A flat, greasy surface is simple to cover with greasy side chains, and a charged one with opposite charges. This site is neither. Acidic side chains sit next to oily ones, and stretches of exposed backbone offer hydrogen bonds to any partner that can reach them. A binder has to decide, position by position, whether to answer charge, oil or backbone.

The target is AMMECR1 domain-containing protein from Bacteria, possibly a single domain of it. The binder is a 70-residue helical miniprotein. Nothing here was measured in a laboratory: the structures and the binding effects are all computational predictions, and whether any of these designs really binds is unknown.

Target sequence: MKPAELARLTVEKYIKERQAPLAPSALIGIDVEKAGTFVSIKTNDGDLRGCIGTIFPTKSTVIEEIIHNAITAATEDPRFEEIQRQELNSLIYSVDILYPPEPVRSFDELDPKIYGIIVAAKSGRQALLLPDLEGIDTVEDQVGICKNKAGIPLNESIAIQRFKVERHPE

Starting binder sequence: MAFRIRGLTASELKRILMSMSREQQRAILSVILDGDESDDEDVKAFAREYKAASPEEQRRVKRYLNILLQ

Modelled complex:
Amino acid sequence: MKPAELARLTVEKYIKERQAPLAPSALIGIDVEKAGTFVSIKTNDGDLRGCIGTIFPTKSTVIEEIIHNAITAATEDPRFEEIQRQELNSLIYSVDILYPPEPVRSFDELDPKIYGIIVAAKSGRQALLLPDLEGIDTVEDQVGICKNKAGIPLNESIAIQRFKVERHPE
Amino acid sequence: MAFRIRGLTASELKRILMSMSREQQRAILSVILDGDESDDEDVKAFAREYKAASPEEQRRVKRYLNILLQ
Repeated sequence: MKPAELARLTVEKYIKERQAPLAPSALIGIDVEKAGTFVSIKTNDGDLRGCIGTIFPTKSTVIEEIIHNAITAATEDPRFEEIQRQELNSLIYSVDILYPPEPVRSFDELDPKIYGIIVAAKSGRQALLLPDLEGIDTVEDQVGICKNKAGIPLNESIAIQRFKVERHPE
Repeated sequence: MAFRIRGLTASELKRILMSMSREQQRAILSVILDGDESDDEDVKAFAREYKAASPEEQRRVKRYLNILLQ
């Protein structure tokens, strides 16, 4: 099955039965054993309904990572109430598989369509943005929004990492 | 504070939302998604402007708030 199909199967089974699905042995298009992942859930209208993930792998396999993040995106995203059974037929799933982040030295190494970013201040405050987000079209927007998410003042210096994803839509 | 959503650029909307506190951003999202009430006058004013905005403008507000609060 494809990664987004696993995310759908996971959410549907969990909402209906409060059980995770049996992990498949492999996913189409996935060759890595472990990775950070993000599961995105949207309504048919294109509105975000949940999006939760991990930067680095926390599970033994990427399959288990997707299962865990799918359940969390559906039930524990603080922006939204838990997904209800009657919504299940109107949802669209996507899975991002993260490549390891790498440090950057200047804004010239950023591109909001290609790279997600992680910003970190000396205080330990940090936040992340995925790449290719609608409405995030410039490096200045990407960095500024990410600093705001982290509660980092605009004039405070930061360390930046960039990362690629493999995006697996439904 | 008087808020205006209609006719704003994406950059102007981002600036307005980023000028609000994290608590205000959460409260606005709760009002527009769940119909919750708020005692914060700036949140109430923004929510009234949101209701009067076009569907496209409303989607943009939700998009940015969801990004900011992720």

On the target, D47, E134 and D141 supply negative charge, while L48, F80, I136 and I145 supply nonpolar surface. The starting binder meets them mainly with helices 1, 2 and 4. K14, K62 and R63 form salt bridges with D141, D47 and E134. L33 rests against F80, and M18 and L68 lie along the target helix that holds I145 and N148. Each mutant below is compared with the incumbent, the best design so far.

### K62R

The first change is in helix 4, where the binder's K62 forms a salt bridge with the target's D47. Arginine keeps the positive charge but carries it on a larger, flatter group.

The mutant scores above the starting design and becomes the incumbent. R62 makes the same salt bridge with D47, so the listed contacts don't explain the gain. Arginine's more widely spread charge may suit this acidic spot better.

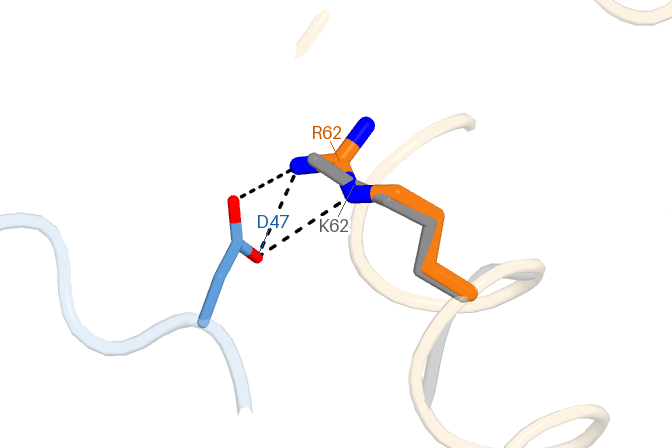
K62R beside the target's D47, with the old side chain in gray, the new one in orange and the target in blue. Here and below, any dashes link polar atoms that lie close in one sampled model; the text follows the consensus of the predictions, so the two can differ.

### A2N + Q25L + L33R + Y64L

A2 sits in a loop and touches nothing on the target. In helix 2, Q25 hydrogen bonds to N148 and L33 lies against F80. In helix 4, Y64 rests on G135.

The calculation puts this mutant level with the incumbent, which stays. R33 keeps the contact with F80 and adds a side-chain hydrogen bond to the backbone of R79. L25 loses the bond to N148, L64 only grazes I145, and N2 still touches nothing. Gains and losses may offset each other, but the four changes can't be separated.

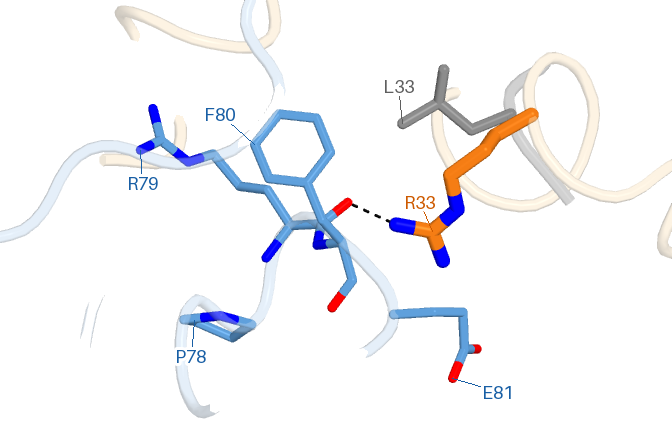
L33R near the target's P78, R79, F80 and E81.

### K14L

K14, in helix 1, is busy: its side chain forms a salt bridge with D141 and a hydrogen bond to the backbone of G135. Leucine can do neither.

Even so, K14L comes out ahead in the prediction and is carried forward. L14 nestles against D141 and I145, L68 now also reaches I145, and the side chain of Y64 takes up a hydrogen bond to the backbone of G135. A nonpolar side chain probably suits the oily face of I145 better than a charged one, enough to outweigh the lost salt bridge.

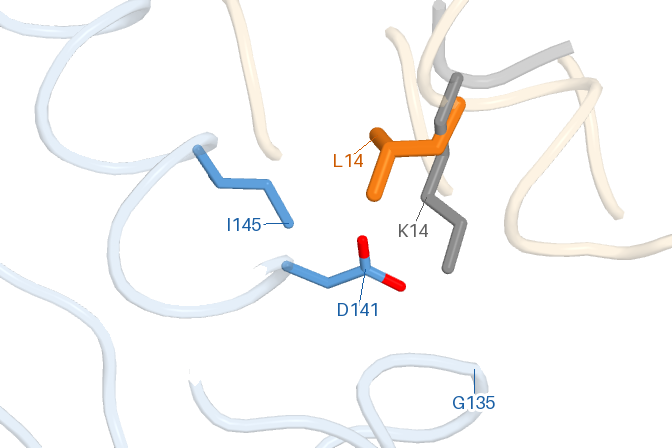
K14L beside the target's G135, D141 and I145.

### A10L + L14M + R22A + Q70M

A10 lightly brushes G135, and L14 covers D141 and I145. R22's side chain hydrogen bonds to the backbone of N148 and K149. Q70, in the C-terminal loop, lies against R79 and hydrogen bonds through its side chain to the backbone of C51.

The combination is strongly disfavored by the calculation, and the incumbent stays. L10 gains contact with G135, and M14 keeps I145 but not D141. A22 reaches nothing, and M70 keeps only R79. Alanine and methionine side chains can't replace the lost hydrogen bonds, a likely part of the drop, though no single change can be blamed.

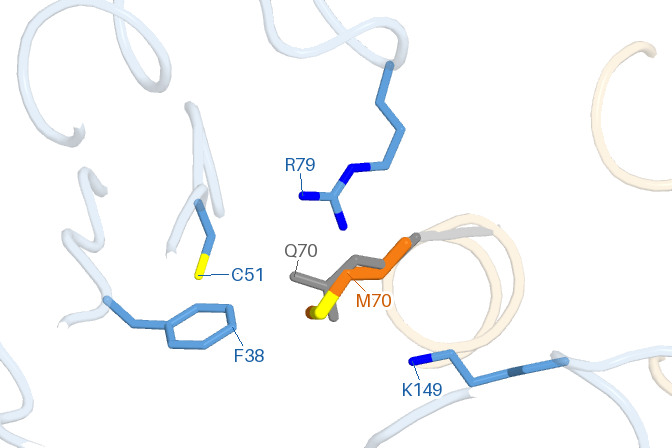
Q70M near the target's F38, C51, R79 and K149.

### R60L

R60 is in helix 4 but has no lasting contact with the target. Leucine removes its positive charge.

This change is predicted to be harmless, neither better nor worse than the incumbent, and it isn't adopted here. L60 doesn't reach the target either, which fits the flat result. The one shift is elsewhere: the binder's R63 now sits near the target's K42, a pair of like charges.

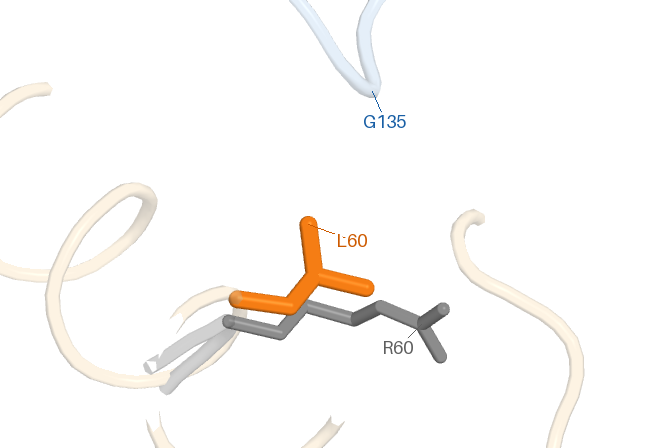
R60L, with the target's G135 nearby.

### L68P

L68 lies near the end of helix 4, where its side chain covers I145 and N148. Proline is smaller, and its ring leaves it without the backbone N–H that helices use for hydrogen bonding.

The mutant scores far below the incumbent, which stays. The model no longer places the binder reliably, so the new contacts can't be read. Proline may disturb the helix as well as remove the leucine's nonpolar cover.

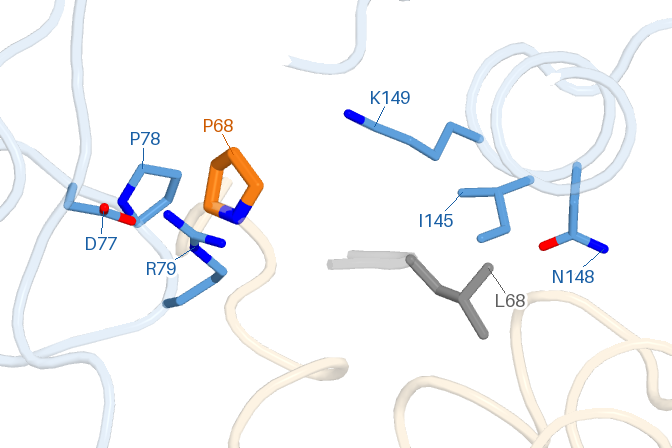
L68P laid onto the earlier design's pose, near the target's D77, P78, R79, I145, N148 and K149.

### I32A + L33R + R60L + Y64L

In the incumbent, I32, L33 and R60 have no steady contact with the target. Y64 rests on G135 and hydrogen bonds to its backbone through its side chain.

Together, the four changes are predicted to stabilize the complex, and this mutant becomes the incumbent. R33 lies against F80 and hydrogen bonds through its side chain to the backbone of R79. L64 only skims I136, while A10 now meets G135 and I67 meets I145. N66 gives up its contact with F80. The arginine's new polar contact is a plausible contributor, but the credit belongs to the group. R60L alone made no difference earlier.

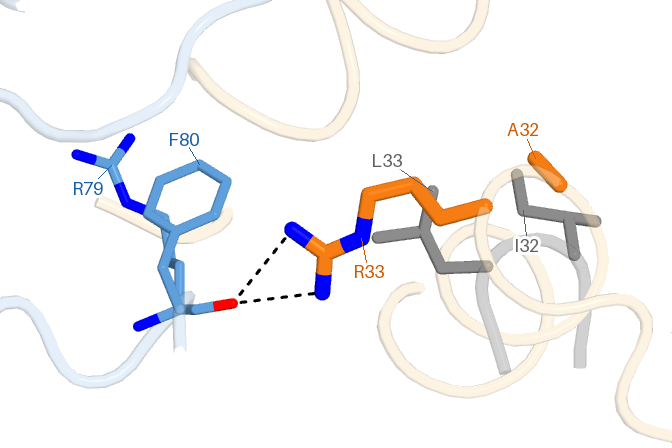
L33R and I32A beside the target's R79 and F80.

### A10E + R63M + N66G + L69F

A10 touches G135, and R63 forms a salt bridge with E134. N66 covers L48, and its backbone hydrogen bonds to R79. L69 only brushes R79.

This mutant falls far behind in the prediction, leaving the incumbent in place. Its binding pose isn't reliable enough to assign new contacts. Methionine can't keep the salt bridge with E134, and glycine may loosen helix 4, but the four effects can't be told apart.

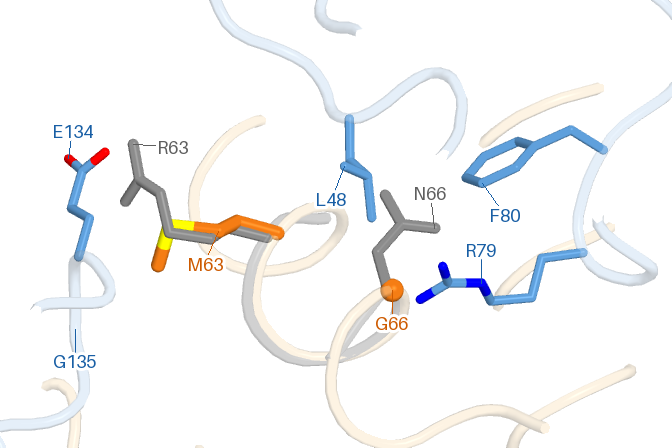
N66G and R63M near the target's L48, R79, F80, E134 and G135.

### D34H

D34 sits in helix 2 and has no lasting contact with the target. Histidine replaces its negative charge with an aromatic ring that is often neutral.

The prediction barely moves, and the incumbent is kept. H34 doesn't reach the target either, so there is little at this position for the swap to alter.

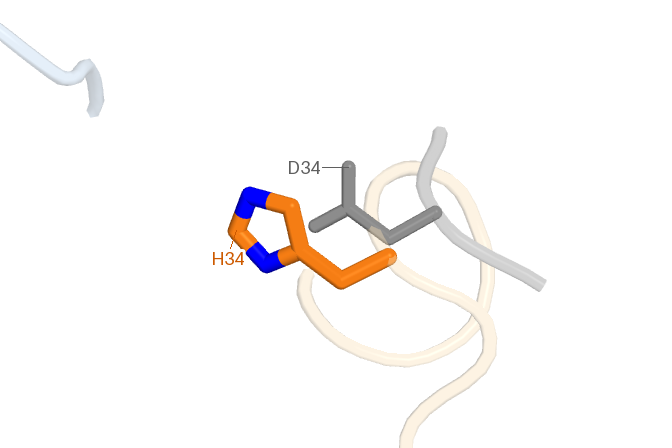
D34H, with no target residue close enough to be drawn.

### L13R + K44R + N66A + L68I

L13 and K44 make no steady contact with the target. N66 covers L48, with a backbone hydrogen bond to R79, and L68 covers I145 and N148.

The combination is predicted to be strongly harmful, so the incumbent stays. A66 keeps both of N66's contacts, whereas I68 has only a light touch on I145, N148 and K149. Hydrogen bonds from M18, R22 and Q25 to the target also disappear. Isoleucine's different shape may fit less well at position 68, but L13R brings a new charge at the same time, so the cause remains open.

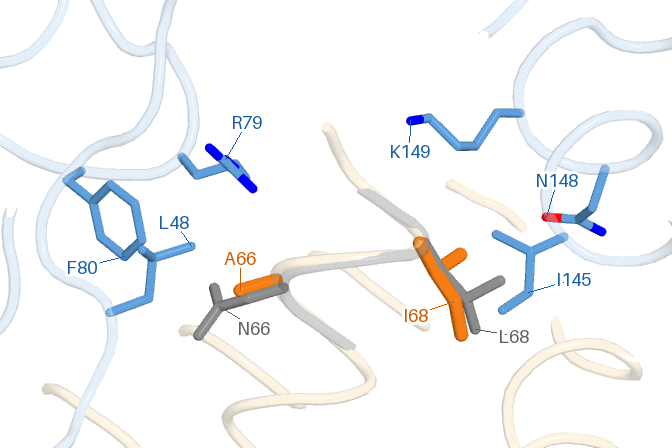
N66A and L68I near the target's L48, R79, F80, I145, N148 and K149.

### L8K

L8 lies in the loop before helix 1, away from the target. Lysine swaps a nonpolar side chain for a charged one.

The calculation sees no real difference, and the incumbent stays. K8 makes no steady contact, so its charge probably has nothing nearby on the target to help or hurt.

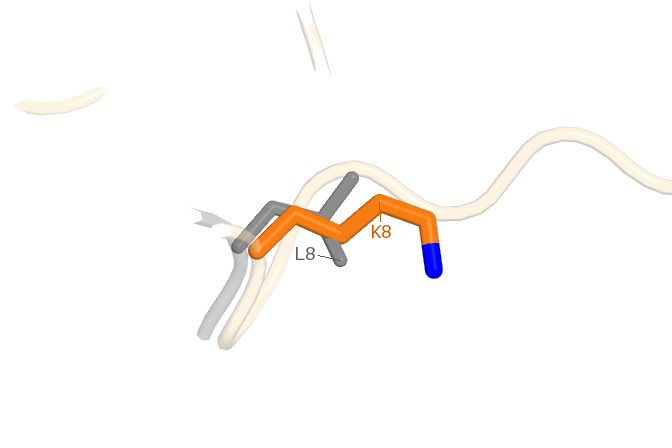
L8K, with no target residue close enough to be drawn.

### R63N

R63 lies against E134 and forms a salt bridge with it. Asparagine is shorter and uncharged.

The mutant scores level with the incumbent, which is kept. N63's side chain hydrogen bonds to the backbone of E134, and I67 gains contact with L133. These new contacts may make up for the lost salt bridge.

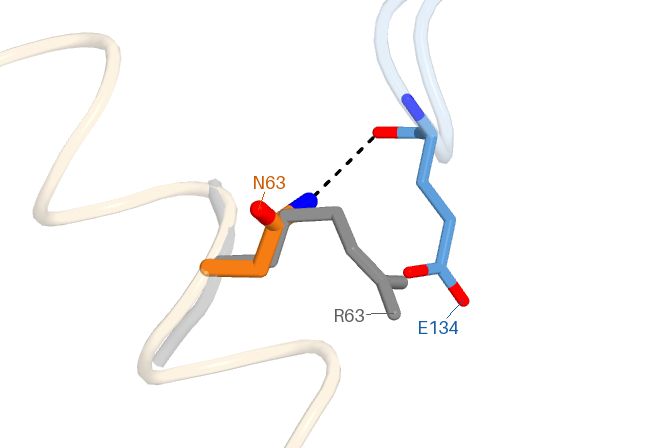
R63N beside the target's E134.

### Q25Y + R33S + L64H + L68R

Q25 hydrogen bonds to N148. R33 lies against F80 and hydrogen bonds to the backbone of R79, L64 skims I136, and L68 covers I145 and N148.

Together, these changes are predicted to destabilize the complex severely, and the incumbent remains. The model gives no dependable pose, so the replacements' contacts are unknown. L68R places a positive charge where a nonpolar side chain had faced I145, a likely problem, though the other three changes may matter too.

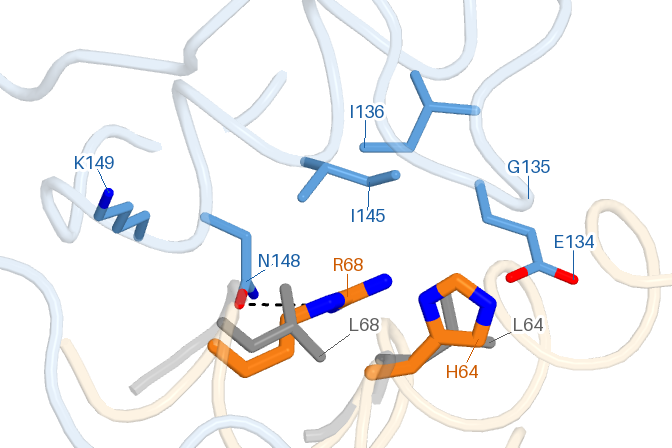
L68R and L64H near the target's E134, G135, I136, I145, N148 and K149.

### L64I

L64 has only a slight contact with I136. Isoleucine has the same number of atoms and is just as nonpolar, but it branches closer to the backbone.

This small swap is disfavored by the calculation, and the incumbent stays. I64 loses the touch on I136, and I67 lets go of I145. The difference in shape probably matters here, since size and polarity hardly change.

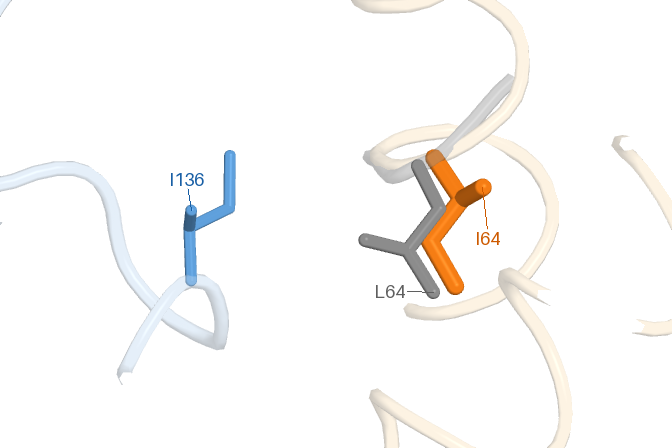
L64I beside the target's I136.

### L8M + E37D + R62K + L68F

L8 and E37 have no steady contact with the target. R62 forms the salt bridge with D47, and L68 covers I145 and N148.

The mutant lands far below the incumbent, which is retained. K62 keeps the salt bridge, and F68 still covers I145 and N148. However, Q25 loses its bond to N148, and I67 loses both I136 and I145. The larger phenylalanine may crowd its neighbors, but the changes aren't isolated.

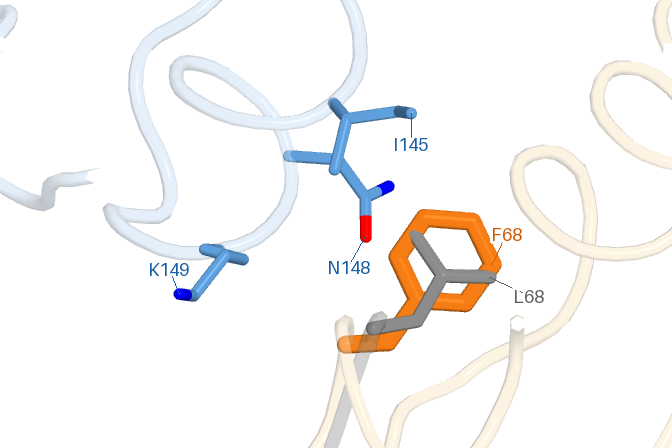
L68F near the target's I145, N148 and K149.

### Q70L

Q70 lies against R79 while its side chain hydrogen bonds to the backbone of C51. Leucine is similar in size but nonpolar.

Q70L comes out behind in the prediction, and the incumbent stays. L70 still rests on R79, but the bond to C51 is gone. Since this is the only change, the loss of that polar contact is a reasonable explanation.

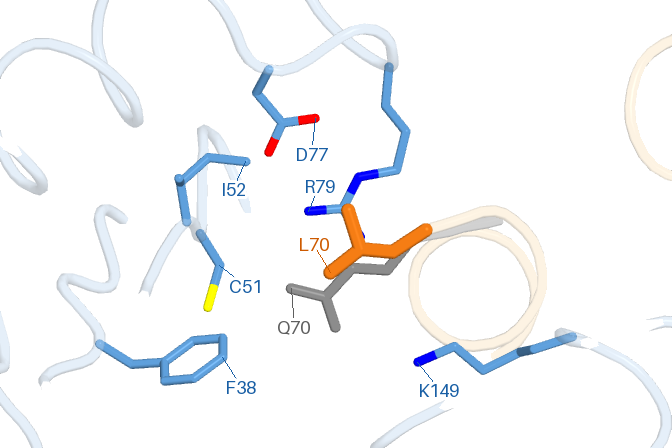
Q70L near the target's F38, C51, I52, D77, R79 and K149.

### R15K

R15 is in helix 1 and makes no steady contact with the target. Lysine preserves its positive charge.

The swap is predicted to be harmless, and the incumbent is kept. K15 doesn't settle on the target either, so neither charge nor contacts change much.

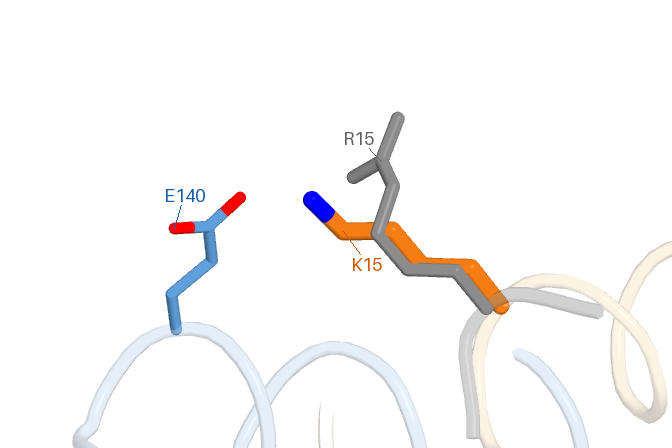
R15K, with the target's E140 nearby.

### R33E + I67S + L68W + L69D

R33 lies against F80 and hydrogen bonds to the backbone of R79. I67 covers I136 and I145, L68 covers I145 and N148, and L69 brushes R79.

This combination is disfavored by a wide margin, and the incumbent stays. E33 reaches nothing, and S67 only grazes L133. W68 covers I145 and K149, with a backbone hydrogen bond to K149, and D69 forms a backbone hydrogen bond to R79. Small, polar serine probably can't replace isoleucine's nonpolar cover, but the shares of the four changes are unknown.

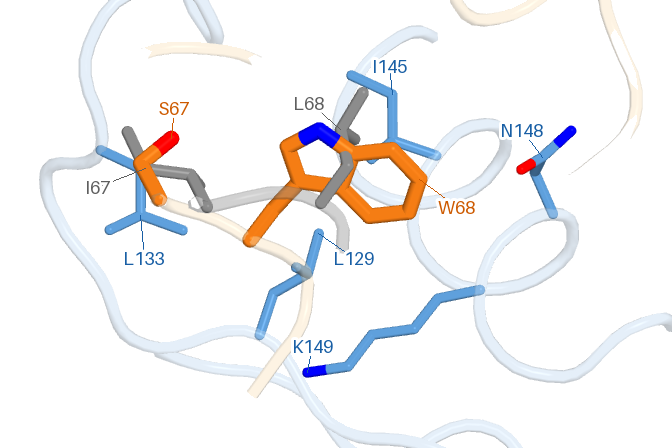
L68W and I67S, with the old binder laid onto the new pose, near the target's L129, L133, I145, N148 and K149.

### A10P

A10 sits close to the start of helix 1 and rests against G135. Proline is rigid, but it is often tolerated near the beginning of a helix.

The prediction hardly changes, and the incumbent is retained. P10 still rests against G135, which fits the even result.

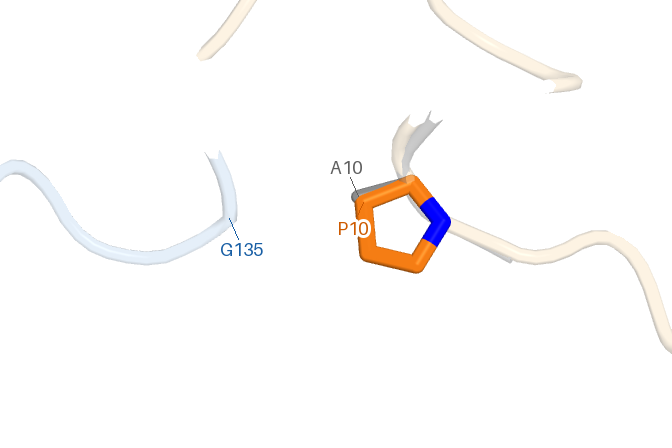
A10P beside the target's G135.

### The final design

The best design is therefore the incumbent set by I32A + L33R + R60L + Y64L, which also carries K62R and K14L. It is predicted to be far better than the starting binder, with a confidently modelled interface.

Final binder sequence: MAFRIRGLTASELLRILMSMSREQQRAILSVARDGDESDDEDVKAFAREYKAASPEEQRLVRRLLNILLQ

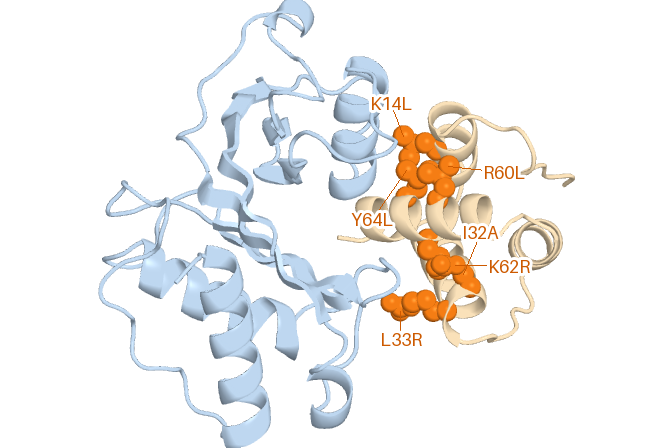
The whole final complex, with the target in pale blue, the binder in pale orange and the side chains that differ from the start shown as orange spheres.

### What this target wants from a binder

The predictions favor a nonpolar center with polar contacts around it. At position 14, leucine against I145 outscores a lysine that had a salt bridge. Leucine also looks best at 68: proline fails there on its own, while isoleucine, arginine, phenylalanine and tryptophan appear only in losing combinations. I67 adds nonpolar cover over I136 and I145. Position 64 prefers leucine to isoleucine, but its change from tyrosine was never tested alone.

Around that center, side chains that reach the target's backbone seem valuable. Q70 is the clearest case, because leucine costs it the bond to C51 and lowers the prediction. R33 and R22 make similar contacts with R79 and with N148 and K149, though the support for them comes only from combined changes.

Charge needs to be matched place by place. Arginine at 62 is favored opposite D47, while R63 can become asparagine without a predicted loss. Positions 8, 15, 34 and 60 tolerate the single swaps tried, probably because they lie off the interface, and A10 accepts proline.

What the predictions advise against is proline at 68, trading Q70's polar end for a nonpolar one, and assuming that every salt bridge is worth keeping.